# Mutating an antibody Fv against ribosomal protein L17

The target was 50S ribosomal protein L17 from the Parcubacteria group: MKRGNIPKFGRTMDRRSAMHKALATALIEHGRIKTTEAKGKALVKFMSKLTRQAKKETISSKRELAKILGDKAIKQLATIMPKLSLKGGCVRLIRLGQRKSDAASMVFVELIENSVK

The starting Fv, with its heavy (HC) and light (LC) chains each numbered sequentially: VH: EVQLQESGPSLVKPSQTLSLTCSVTGDPSPYVPQSWIRKFPGNKLEYMGYIEDDGDTQYHPSLKSRISITRDTSKNQYYLQLNSVTTEDTATYYCASGFGLVWGAGTTVTVSS VL: DIVLTQSPATLSVTPGDSVSLSCRASQSVRNKLHWYQQKSHESPRLLIKYASVLQSGIPSRFSGSGSGTDFTLSINSVETEDFGMYFCQQYNSFPYTFGGGTKLEIK

All structures and binding effects described here were predicted by computer rather than measured in a laboratory.

## Round 1: HC G98S

HC G98, in CDR-H3, only grazed target H30. The binder bearing HC G98S was predicted to stick to the target worse than the parent sequence, meaning the best design so far.

The serine hydrogen-bonded to target H30, but HC Y31 lost target A22, and LC Y50 lost target I28 and I80. These losses may have outweighed the gains here and elsewhere.

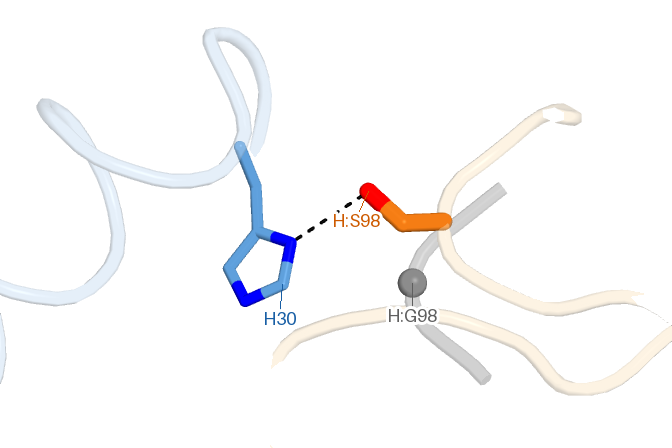
HC G98S beside target H30, with the old side chain in gray, the new one in orange and target residues in blue. Dashes in these pictures mark polar contacts in a single prediction; some don't hold up in repeat predictions, and the text doesn't count them.

## Round 2: LC V53D

LC V53, in CDR-L2, rested against I80 on a target helix. Put simply, LC V53D made the modelled binder stick far less tightly.

No reliable binding pose emerged. A plausible cause was the cost of pulling a charged group out of water to face a hydrophobic isoleucine.

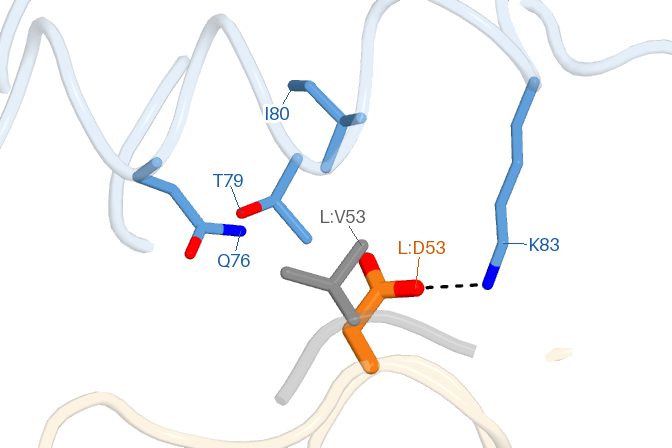
LC V53D with target Q76, T79, I80 and K83.

## Round 3: LC N31Y

LC N31, in CDR-L1, touched E113 in a target loop. Once LC N31Y was introduced, the Fv became a tighter binder in the prediction, and the mutation joined the parent sequence.

The tyrosine kept target E113 and also reached target K83 and V116, suggesting that its broad ring covered surface that asparagine could not. Farther away, HC E52 gained a salt bridge to target R32, which may also have helped.

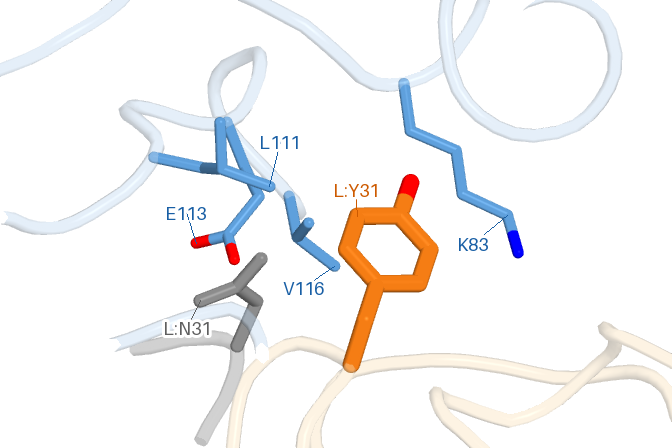
LC N31Y with target K83, L111, E113 and V116.

## Round 4: HC V32N

HC V32, in CDR-H1, lay against target H30. Predicted binding after HC V32N was much weaker.

The model could not place this binder with confidence, leaving no contacts to interpret. Perhaps the polar amide was a poor substitute for valine's compact, nonpolar surface.

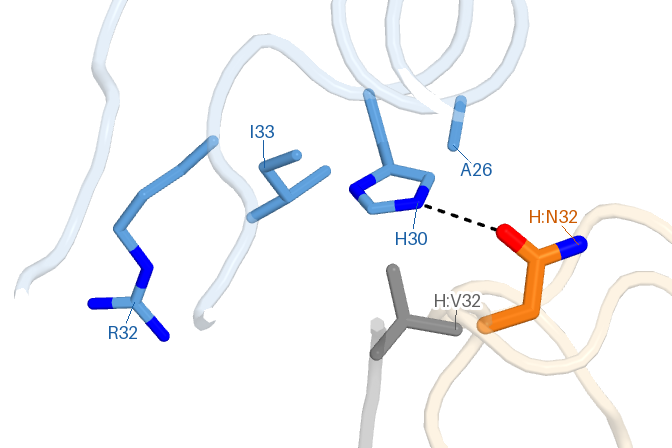
HC V32N with target A26, H30, R32 and I33.

## Round 5: HC L101F

HC L101, in CDR-H3, leaned on target E29 and H30. The computed verdict on HC L101F was a setback.

Phenylalanine reached no new partners, while salt bridges from HC E52 to target R32 and from LC K49 to target E29 disappeared. The larger, stiffer ring may have nudged the interface out of alignment.

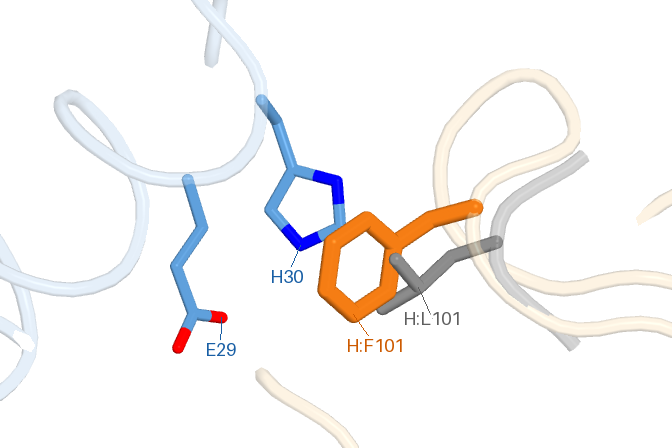
HC L101F beside target E29 and H30.

## Round 6: LC Y96G

LC Y96, in CDR-L3, made only marginal contact with target R32 in the parent sequence. According to the structural model, LC Y96G greatly decreased binding.

Glycine held no stable contact, and the salt bridge between HC E52 and target R32 was among the losses elsewhere. The tyrosine probably supported the shape of the binding site more than its light touch suggested.

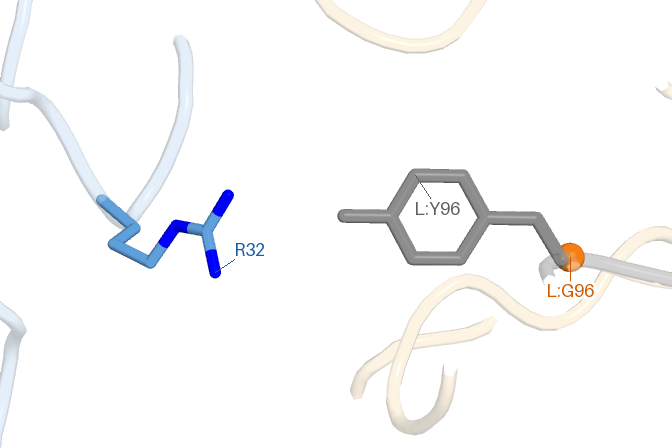
LC Y96G near target R32.

## Round 7: LC S52T

LC S52, in CDR-L2, hydrogen-bonded to target K83. The binder bearing LC S52T was expected to stick about as well as the parent sequence, which was retained.

Threonine preserved the bond and added packing against the lysine, but the LC Y50 backbone lost its own bond to that residue. The changes may have cancelled out.

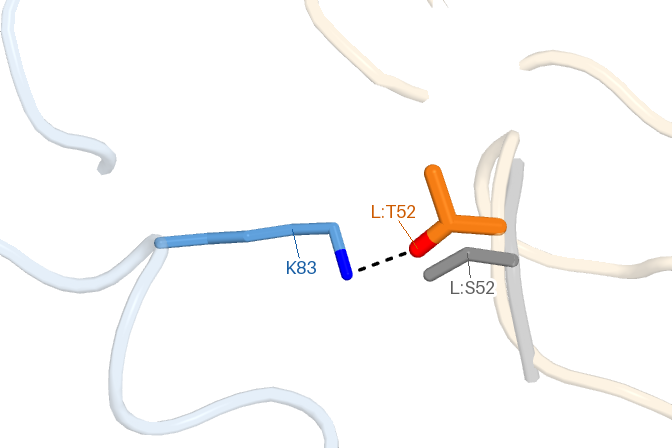
LC S52T beside target K83.

## Round 8: HC S29Y

HC S29, in CDR-H1, just brushed target A26. In short, HC S29Y made the predicted grip much looser.

The tyrosine found no lasting partner, and nearby HC Y31 lost its backbone hydrogen bond with target K34 and its packing on target T35. Accommodating the bulky ring likely displaced the loop.

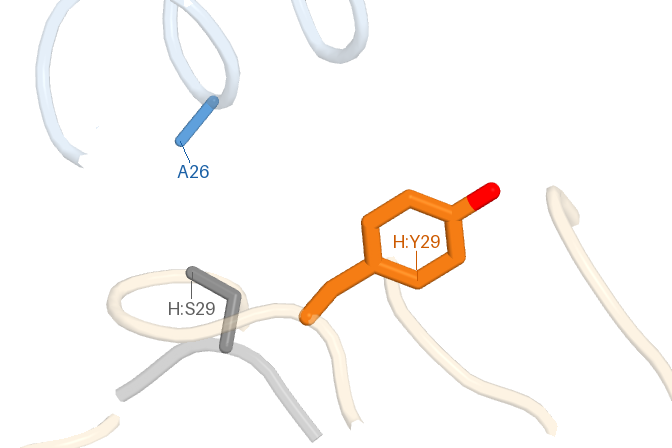
HC S29Y near target A26.

## Round 9: HC Y31V

HC Y31, in CDR-H1, nestled between a target helix (A22, L23, A26) and strand (I33, T35), and formed a backbone-to-backbone hydrogen bond with target K34. With HC Y31V in place, the Fv was modelled as a far weaker binder.

There was no trustworthy pose. Valine is hydrophobic, but it was presumably too short to fill the space between helix and strand.

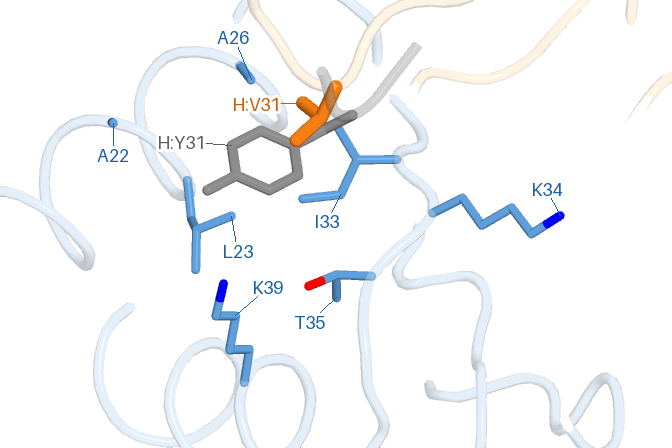
HC Y31V with target A22, L23, A26, I33, K34 and T35.

## Round 10: HC E52F

HC E52, in CDR-H2, formed a salt bridge with target R32 and touched target K34. Computed binding after HC E52F was stronger, so the parent sequence became LC N31Y/HC E52F.

Phenylalanine gave up the salt bridge, kept target K34 and added target F108, while HC D54 gained a salt bridge to target R99. Aromatic packing and the new charge pair apparently more than repaid the lost contacts.

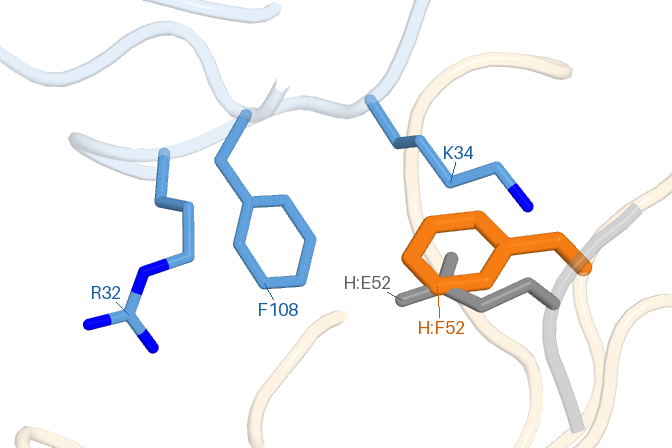
HC E52F with target R32, K34 and F108.

## Round 11: LC S52T

In the new parent sequence, LC S52 still hydrogen-bonded to target K83. LC S52T amounted to a roughly neutral change in predicted binding and was not kept.

This time threonine traded the hydrogen bond for packing on the same lysine. Either small hydroxyl side chain seemed adequate here.

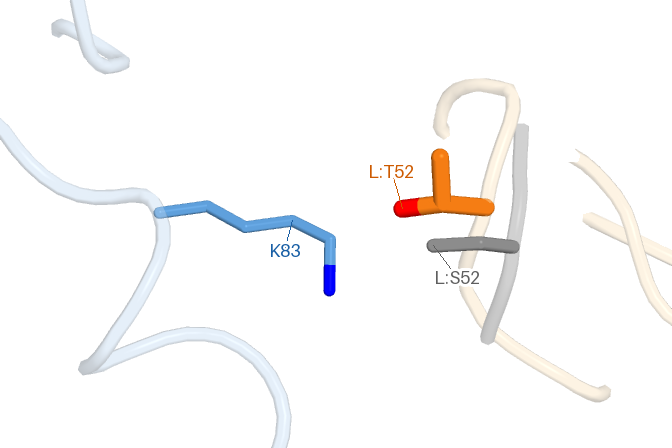
LC S52T next to target K83.

## Round 12: HC V32N

HC V32 still rested on target H30 when HC V32N was tried in the new parent sequence. In the model, the mutation sharply decreased binding.

Asparagine now touched target H30 and hydrogen-bonded to both that residue and the backbone of target R32, so the contacts alone did not explain the drop. The cost of stripping water from an amide could account for both rounds at this position.

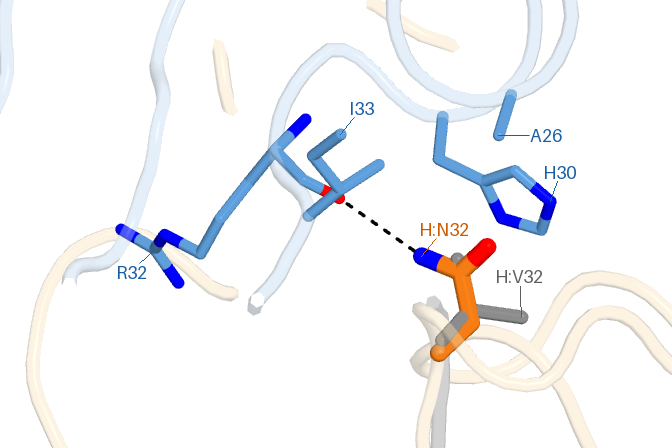
HC V32N among target A26, H30, R32 and I33.

## Round 13: HC D54T

HC D54, in CDR-H2, made salt bridges with target K34 and R99. The binder carrying HC D54T was predicted to hold the target less well than the parent sequence.

Threonine still touched target R99 but lost both salt bridges, suggesting that negative charge mattered at this basic patch.

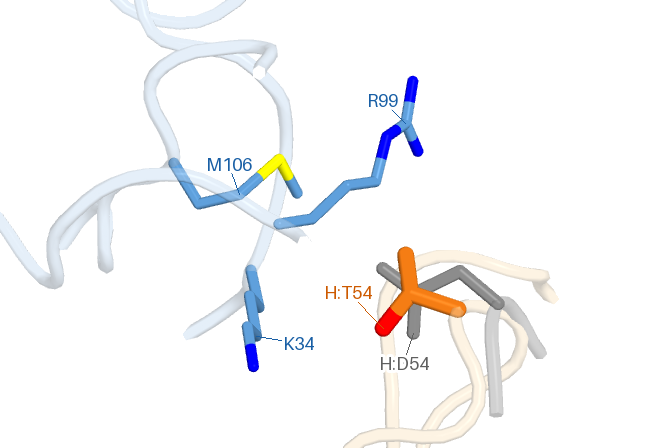
HC D54T with target K34, R99 and M106.

## Round 14: HC F99D

HC F99, in CDR-H3, pressed against target R32. Simply put, HC F99D made the binder stick less tightly in the prediction.

Despite the opposite charges, aspartate formed no persistent contact with the arginine, and HC L101 lost target E29. The ring probably offered a packing surface that a short carboxylate could not replace.

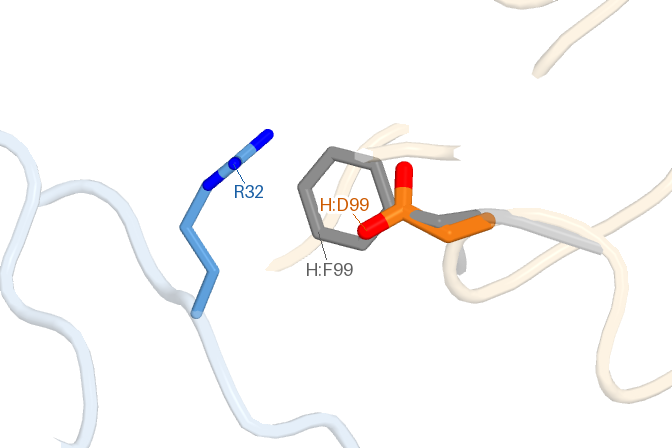
HC F99D near target R32.

## Round 15: HC D54Q

HC D54Q put a longer, neutral amide in place of the aspartate that paired with target K34 and R99. Modelled binding afterward was weaker.

Glutamine scarcely reached target R99, and HC F52 lost target F108. As with threonine, the missing charge was the likely cause.

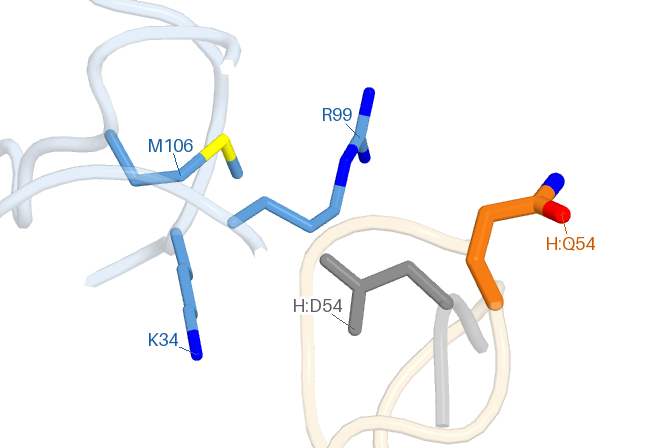
HC D54Q with target K34, R99 and M106.

## The best design: LC N31Y/HC E52F

The overall best design had a confidently modelled interface and was predicted to bind far better than the starting Fv: VH: EVQLQESGPSLVKPSQTLSLTCSVTGDPSPYVPQSWIRKFPGNKLEYMGYIFDDGDTQYHPSLKSRISITRDTSKNQYYLQLNSVTTEDTATYYCASGFGLVWGAGTTVTVSS VL: DIVLTQSPATLSVTPGDSVSLSCRASQSVRYKLHWYQQKSHESPRLLIKYASVLQSGIPSRFSGSGSGTDFTLSINSVETEDFGMYFCQQYNSFPYTFGGGTKLEIK

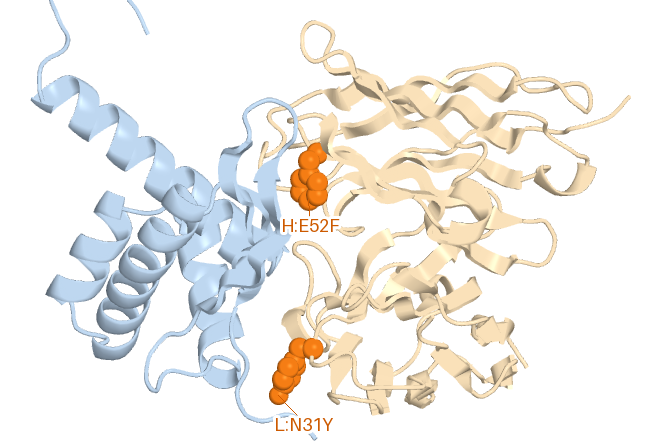
The whole final complex, with the target in pale blue, the binder in pale orange and the LC N31Y/HC E52F side chains as orange spheres.

## What this target wants from a binder

The predictions favored aromatic rings where there was surface to cover: HC Y31 between the target's helix and strand, HC F52 on target K34 and F108, HC F99 on target R32, and LC Y31 on target E113 and V116. They also favored keeping LC Y96, which hydrogen-bonded to target R32 in the best design.

Around those rings, the model preferred aliphatic side chains at HC V32, HC L101 and LC V53, and a negative charge at HC D54 facing target K34 and R99. LC position 52 accepted serine or threonine.

The predictions argued against shrinking the rings, making either valine polar, neutralizing HC D54, or adding bulk at HC S29, HC G98 or HC L101. New hydrogen bonds alone were a poor guide, since both mutations that added one from their own position to target H30 lowered predicted binding.